# Mutating a minibinder against a SiaC family protein

The target was a SiaC family regulatory phosphoprotein domain-containing protein from Cytophagales.

Target sequence: MKNIFLEETDDGPQLNFNFNDGVFEVKGTSMPEHPDEYYREVLTHLQIYVDDPTASKTTMVFKFLYFNTGTNPIIMRLLETLEKLMDKSHKVEVQWVYEHDDMDMKEVGEYFNALTQLDIKLFPIESID

Starting binder: NEEEREEIIEEIEEIFRQILIFLLRLAAEAKARGDEDGYEYFLRLFERLSRFAQEFNELMRKQ

Folding the sequences together gives this model.
């Protein structure tokens, strides 16, 4: 399965999905005009990956500076897809990285953690870039 | 005038964002107390309002 790397644009975050290592990262600002189209390839490939994972463990990293309301269903879909790995007793870690003074982003990460079976770890940092 | 329109759209987006954070909290609190019906209800509202907010933004920026 080919890795997916999409550079950050004015409207969408950097996407770096390494299926060989099982490491997936979303970084930056997510305001795509059509979120389903922007994320389609990574969602499709992630679904294939979780059905038959090639790595021994999986790590998903969210590094949002900001995301619009239309990104929420995308985040939920990514998390729901990763939950399928837990049904297979596969080790899954989710990291929610946020700028330390962004209390809204911190709260969103806490709520997603409470809403899923995944163990979402929160990491405050000084700057996402 | 275009700047005023953009500012209004941004203000509405922030209102949606705050409502969605609130719905996430309500869903999380319902799950924590074992209220499965409440959890499902608030999560469904969260998902539907998220999509509505995106449709709103698409319509308002369609110029």
């Amino acid at each position: 399965m080919k890795n997916i790397f999409l550079e950050e644009t004015d409207d969408g975050p950097q996407l770096n999905f390494n299926f060989n290592d099982g490491v997936f990262e979303v970084k930056g600002t997510s305001m795509p005009e059509h979120p389903d189209e922007y994320y389609r390839e990574v969602l499709t490939h992630l679904q294939i990956y979780v059905d038959d994972p090639t790595a021994s463990k999986t790590t998903m990293v969210f590094k949002f500076l900001y995301f619009n309301t239309g990104t929420n269903p995308i985040i939920m879909r990514l998390l729901e897809t990763l939950e399928k790995l837990m049904d297979k007793s596969h080790k899954v870690e989710v990291q929610w990285v946020y700028e330390h003074d962004d209390m809204d982003m911190k709260e969103v990460g806490e709520y997603f953690n409470a809403l899923t079976q995944l163990d979402i770890k929160l990491f405050p940092i000084e700057s996402i870039d | 005038n275009e700047e005023e329109r953009e500012e209004i759209i941004e203000e509405i987006e922030e209102i949606f964002r705050q409502i969605l954070i609130f719905l996430l909290r309500l869903a999380a609190e319902a799950k924590a107390r074992g209220d499965e019906d409440g959890y499902e209800y608030f999560l469904r509202l969260f998902e539907r309002l998220s999509r509505f907010a995106q449709e709103f933004n698409e319509l308002m920026r369609k110029q």

All structures and outcomes here were computed, and none was confirmed by experiment.

## 1. Binder positions 17 and 51

Per the model, p.Arg17Gln/p.Arg51Tyr probably lowered affinity, so the starting design remained the current lead. On helix 1, Arg17 had packed against target Tyr66 and formed a salt bridge with Asp104; glutamine instead met target Thr69 and hydrogen-bonded to Asn72. On helix 2, Tyr51 still touched target Pro73 but gave up the salt bridge to Asp36. Other helix 1 contacts with target Asp104 and Leu115 also disappeared.

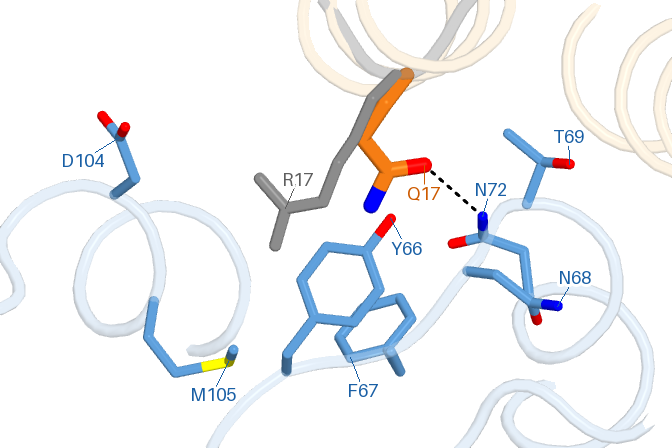
The p.Arg17Gln site, with the old side chain gray, the new one orange and target residues, including Tyr66, Thr69, Asn72 and Asp104, blue. Throughout, dashed lines are the polar contacts of just the one model drawn; a bond that most other predictions lack is treated as absent in the text.

## 2. Binder position 51

Alone, p.Arg51Tyr left predicted binding about as strong as the current lead's and was not kept. The ring preserved contact with target Pro73, and the Asp36 salt bridge appeared dispensable. The earlier loss therefore probably involved Gln17, alone or in combination.

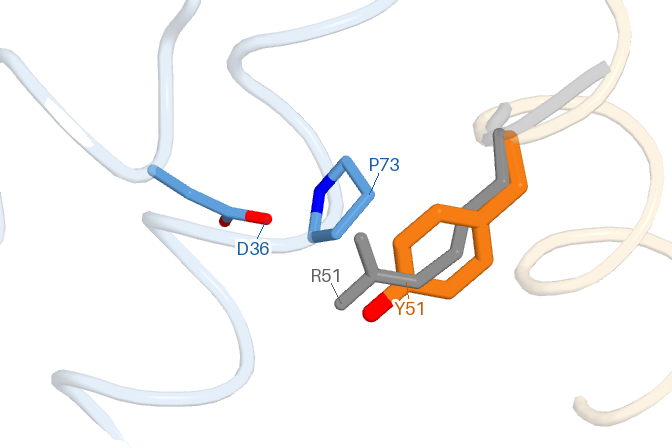
The p.Arg51Tyr site with target Asp36 and Pro73.

## 3. Binder positions 25 and 50

Against the current lead, p.Arg25Lys/p.Ser50Ala lowered predicted affinity and was dropped. Both new residues kept their target partners, Tyr111 and Pro73 respectively, so local contacts did not explain the decline. Elsewhere, binder Ile21, Ala27 and Phe46 lost contact with target Asp104, Leu115 and Phe112, respectively.

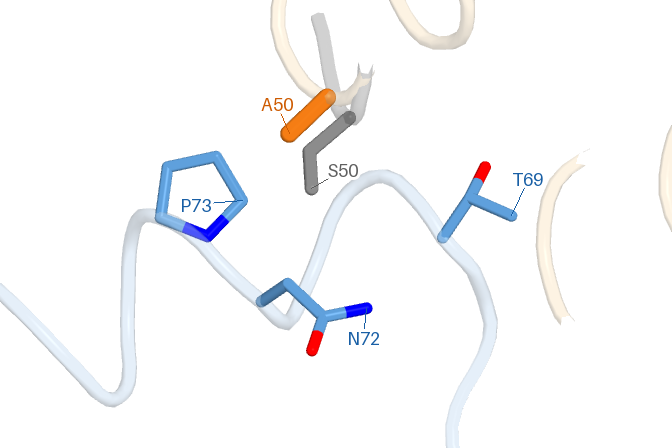
The p.Ser50Ala site with target Thr69, Asn72 and Pro73.

## 4. Binder positions 24 and 43

The model indicated that p.Leu24Glu/p.Leu43Val sharply lowered affinity, and it could not place this rejected binder reliably. Leu24 had rested against target Tyr111 and Phe112, whereas Leu43 only grazed target Met76 and Leu115. Burying a carboxylate against aromatic rings was the likelier problem, though neither mutation was tested alone.

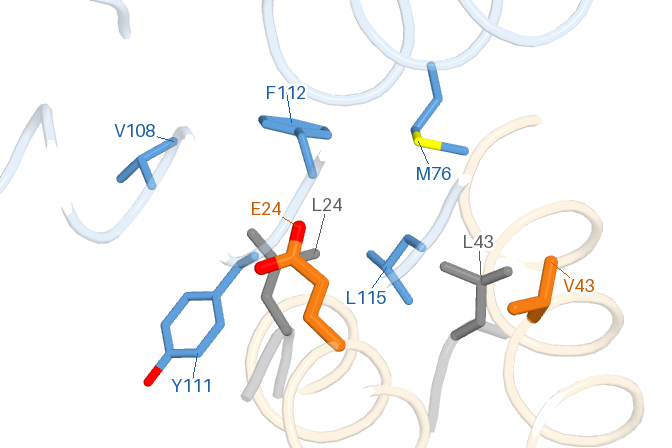
The p.Leu24Glu/p.Leu43Val sites with target Met76, Tyr111, Phe112 and Leu115.

## 5. Binder positions 20 and 25

The pair p.Leu20Val/p.Arg25Lys was predicted to bind more strongly and became the current lead. Val20 still touched target Thr69, and Lys25 still lay against target Tyr111. Binder Ala28 now reached Tyr111 too, and binder Ser50 hydrogen-bonded to target Asn72, while some helix 1 contacts with target Asp104 and Leu115 lapsed. The smaller side chains may have let the helices settle differently.

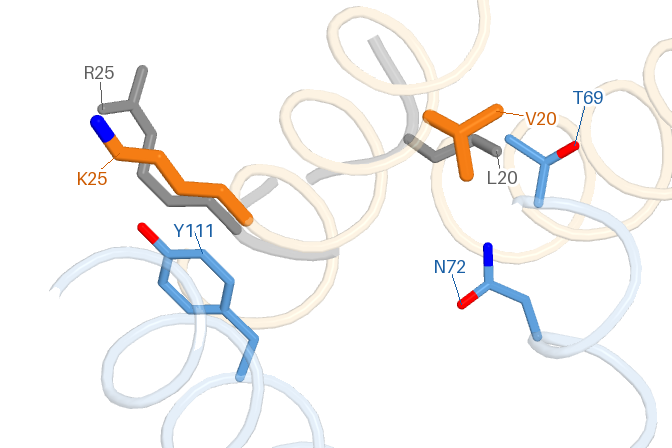
The p.Leu20Val/p.Arg25Lys sites with target Thr69, Asn72 and Tyr111.

## 6. Binder positions 24 and 50

Relative to the current lead, p.Leu24Val/p.Ser50Asn greatly reduced predicted affinity, gave no trustworthy complex and was discarded. Leu24 had spanned target Tyr111, Phe112 and Leu115, and Ser50 had fitted against target Asn72 and Pro73. Valine may have been too short for its patch, or asparagine too large for its space.

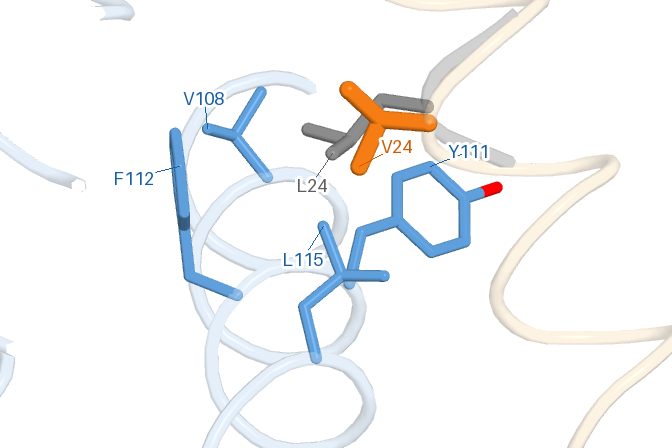
The p.Leu24Val site with target Val108, Tyr111, Phe112 and Leu115.

## 7. Binder positions 17 and 47

Per the model, p.Arg17Lys/p.Glu47Lys probably did not alter affinity, and the current lead stood. Lys17 kept arginine's hydrogen bond to the target Phe67 backbone and its Thr69 contact but lost Tyr66. Lys47 touched target Met76 and replaced a like-charge approach to Glu80 with a salt bridge. That better charge match brought no net gain, perhaps because water screens surface charges.

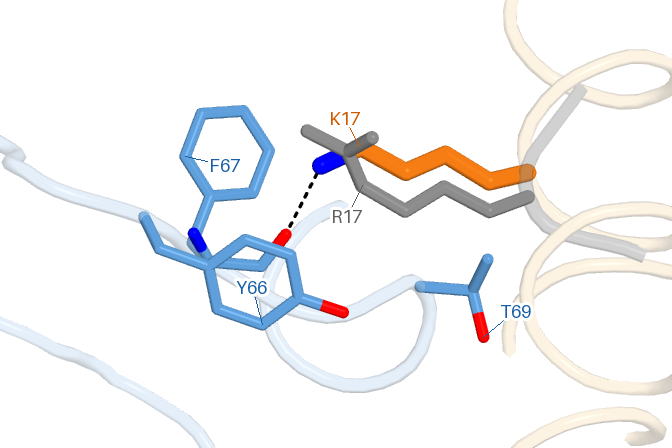
The p.Arg17Lys site with target Tyr66, Phe67 and Thr69.

## 8. Binder position 28

In the prediction, p.Ala28Phe made the binder less potent than the current lead and was not retained. Alanine had touched target Tyr111; phenylalanine also reached Ala114, whose backbone gained a hydrogen bond from binder Lys31. These added contacts did not explain the loss, though a rigid ring may have fitted awkwardly here.

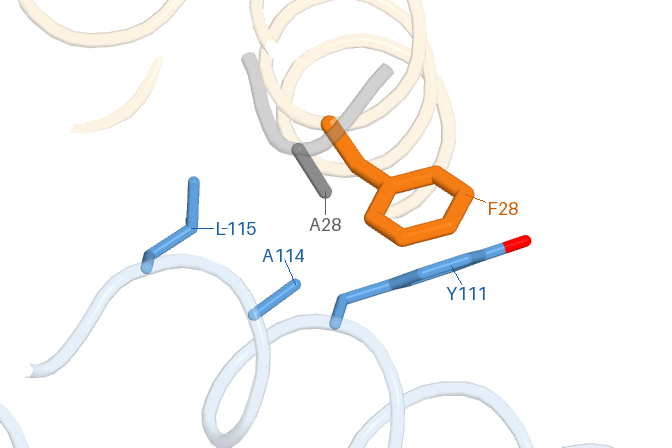
The p.Ala28Phe site with target Tyr111, Ala114 and Leu115.

## 9. Binder positions 17, 50 and 54

With the current lead as the baseline, p.Arg17Tyr/p.Ser50Leu/p.Gln54Ile cut predicted affinity steeply and was rejected, its placement uncertain. The original residues had hydrogen-bonded to the target's Phe67 backbone, Asn72 and Glu33 backbone, respectively. More hydrophobic replacements may have stranded those polar groups or crowded the site, but no single mutation could be blamed.

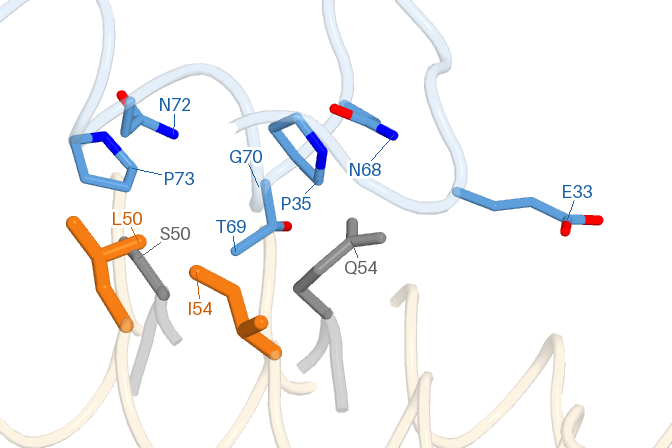
The p.Ser50Leu and p.Gln54Ile sites with target Glu33, Pro35, Gly70, Asn72 and Pro73.

## 10. Binder positions 25 and 31

According to the model, p.Lys25Asn/p.Lys31Arg markedly weakened binding, so it was set aside. Asn25 still touched target Tyr111, and Arg31 kept the hydrogen bond to the target Leu115 backbone. Binder Ala28 lost its Tyr111 contact, but that scarcely accounted for so large a fall.

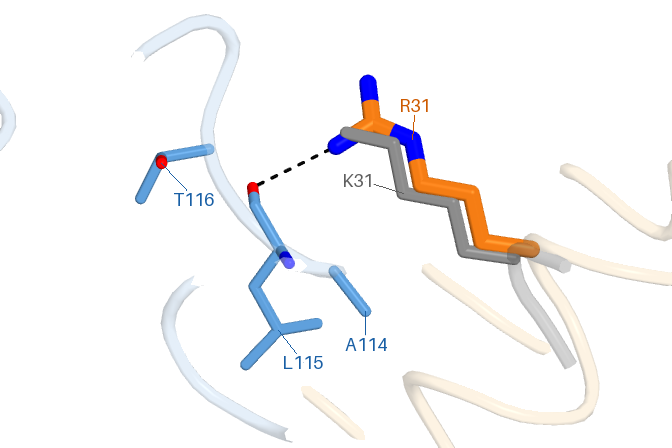
The p.Lys31Arg site with target Ala114, Leu115 and Thr116.

## 11. Binder position 17

The mutation p.Arg17Met was expected to leave the binder about as potent as the current lead and was not adopted. Methionine traded the backbone hydrogen bond for packing along target Phe67, Asn68 and Thr69. Binder Glu13 gained hydrogen bonds to Thr69, while binder Ser50 lost its bond to target Asn72. A positive charge seemed unnecessary at position 17.

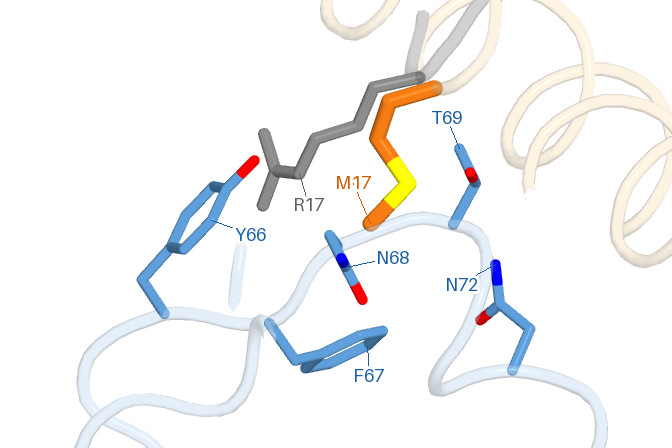
The p.Arg17Met site with target Tyr66, Phe67, Asn68, Thr69 and Asn72.

## 12. Binder positions 27, 28 and 58

Compared with the current lead, p.Ala27Leu/p.Ala28Ser/p.Glu58Lys lowered computed affinity and was dropped. Leu27 gained packing against target Leu115, but Ser28 only brushed target Tyr111, and Lys58, like glutamate, hardly reached target Glu33 and His34. Binder Leu24 lost Leu115 and binder Phe46 lost target Phe112. Poorer hydrophobic packing may have outweighed renewed polar contacts with target Asp104.

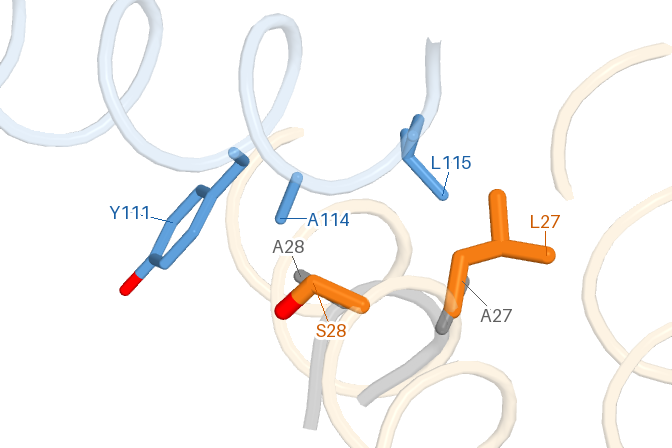
The p.Ala27Leu and p.Ala28Ser sites with target Tyr111, Ala114 and Leu115.

## 13. Binder positions 31 and 58

Per the model, p.Lys31Arg/p.Glu58Lys probably lowered affinity, leaving the current lead in place. Arg31 added packing to its backbone hydrogen bond with target Leu115, and Lys58 now lay against target Glu33 and His34. These gains did not explain the outcome. Both designs carrying Arg31 had fared poorly, though each included another mutation.

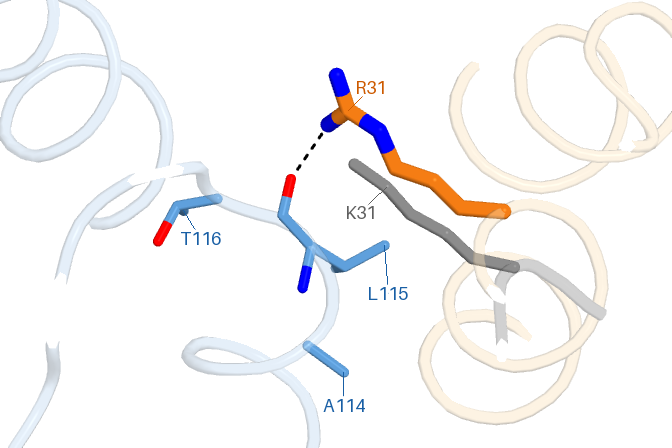
The p.Lys31Arg site with target Ala114, Leu115 and Thr116.

## 14. Binder position 31

The charge reversal p.Lys31Glu left predicted potency roughly equal to the current lead's and was not carried forward. Glutamate lost the hydrogen bond to the target Leu115 backbone and merely skimmed Ala114, suggesting that this bond contributed little.

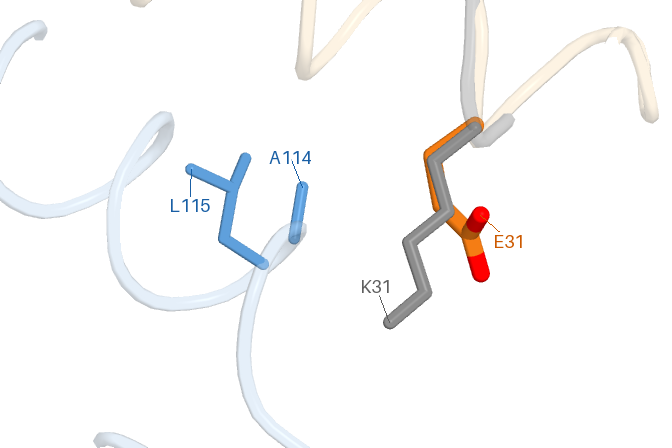
The p.Lys31Glu site with target Ala114 and Leu115.

## 15. Binder position 28

Judged against the current lead, p.Ala28Met kept predicted affinity near baseline and was not retained. Methionine extended alanine's contact with target Tyr111 to Ala114 and Leu115. Its flexibility may have made it easier to accommodate than phenylalanine, but the extra bulk earned nothing.

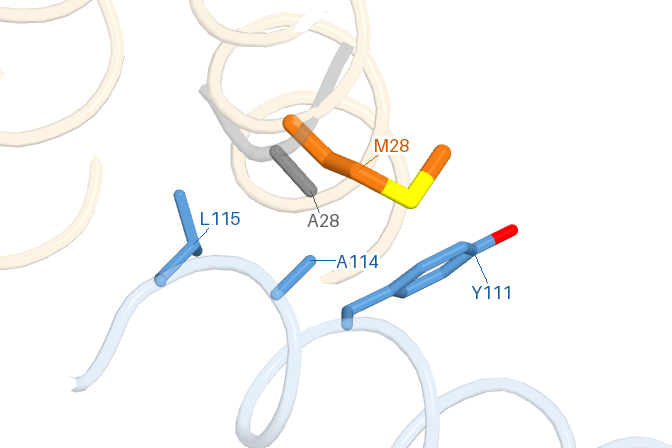
The p.Ala28Met site with target Tyr111, Ala114 and Leu115.

## 16. Binder position 17

The model suggested that p.Arg17Gln boosted affinity, and this design became the current lead. Glutamine retained the target Phe67 backbone bond and Thr69 contact, exchanged Tyr66 for Asn68, and hydrogen-bonded to Asn72. An amide can both donate and accept hydrogen bonds, which plausibly suited this polar site. In step 1, the same mutation had cost a salt bridge to target Asp104 and made no Phe67 bond; here, that bridge was already gone.

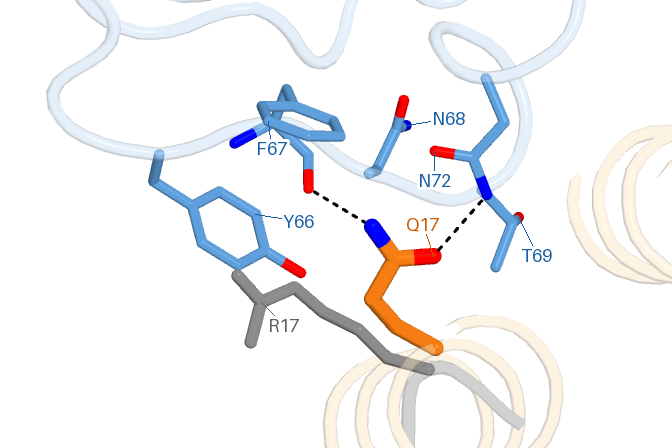
The p.Arg17Gln site with target Tyr66, Phe67, Asn68, Thr69 and Asn72.

## 17. Binder position 46

On helix 2, p.Phe46Trp was predicted to make the binder more potent, and it took over as the current lead. Tryptophan met the same target residues as phenylalanine, Asn72, Met76 and Phe112, and its larger ring probably filled the space between them better. Binder Val20 also reached Asn72, and binder Ala27 and Ala28 touched target Leu115, although packing against target Asn68 was lost.

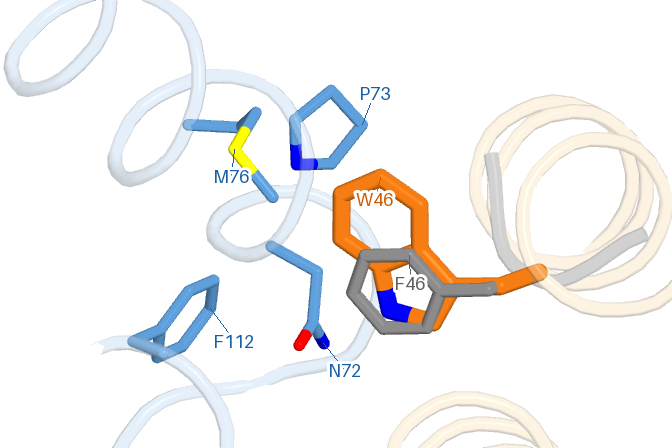
The p.Phe46Trp site with target Asn72, Pro73, Met76 and Phe112.

## 18. Binder positions 16, 50 and 58

Relative to the current lead, p.Phe16Tyr/p.Ser50Ala/p.Glu58Arg raised predicted affinity and was kept. Tyr16, like phenylalanine, only grazed target Thr69, and Ala50 preserved contact with target Pro73. Arg58 extended glutamate's contact with target His34 to Glu33, whose charge it complemented. Binder Gln54 gained hydrogen bonds to target Asn68 and the Pro32 and Gly70 backbones. That network may have driven the gain, but no mutation was isolated, and Ala50 had also appeared in the setback of step 3.

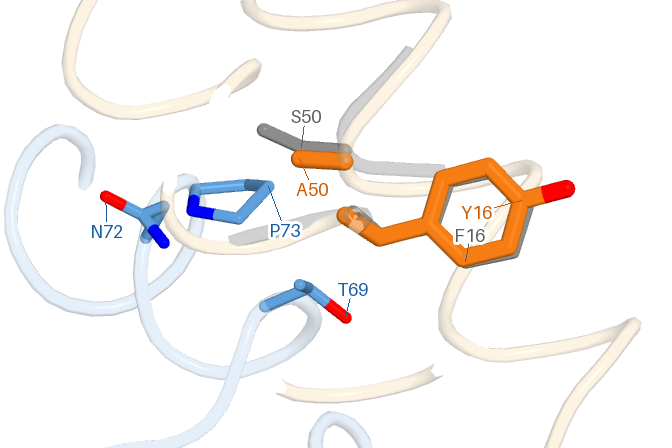
The p.Phe16Tyr and p.Ser50Ala sites with target Thr69, Asn72 and Pro73.

## The resulting design

The best design carried p.Phe16Tyr/p.Arg17Gln/p.Leu20Val/p.Arg25Lys/p.Phe46Trp/p.Ser50Ala/p.Glu58Arg. It was predicted to bind far better than the starting design, with a confidently modelled interface.

Final binder: NEEEREEIIEEIEEIYQQIVIFLLKLAAEAKARGDEDGYEYFLRLWERLARFAQEFNRLMRKQ

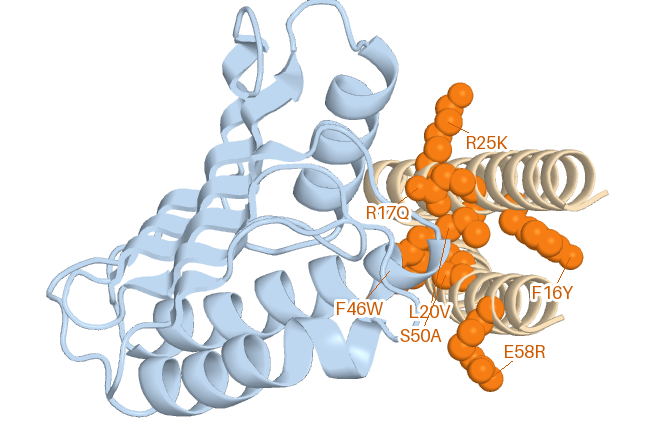
The whole final complex, with the target pale blue, the binder pale orange and side chains that differ from the start as orange spheres.

## What the target wants from a binder

The predictions favored hydrophobic cover over target Tyr111, Phe112 and Leu115, centered on binder Leu24 and flanked by Ile21, Lys25, Ala27 and Ala28. They also favored a large aromatic, Trp46, between target Asn72, Met76 and Phe112.

At the polar end, they favored amides: binder Gln17 for the target Phe67 backbone and Asn72, and binder Gln54 for target Asn68 and the Pro32, Glu33 and Gly70 backbones. Only Gln17 and Trp46 were shown to help as single mutations. Val20, a small residue at binder position 50 against target Pro73, and Arg58 beside target Glu33 were supported only in combinations.

The predictions disfavored phenylalanine at binder position 28, along with combinations that shortened or charged Leu24, enlarged residue 50, replaced Gln54, or introduced Asn25, Arg31 or Lys58. Salt bridges to target Asp36, Glu80 and Asp104 appeared optional, and extra contacts alone were a poor guide to predicted affinity.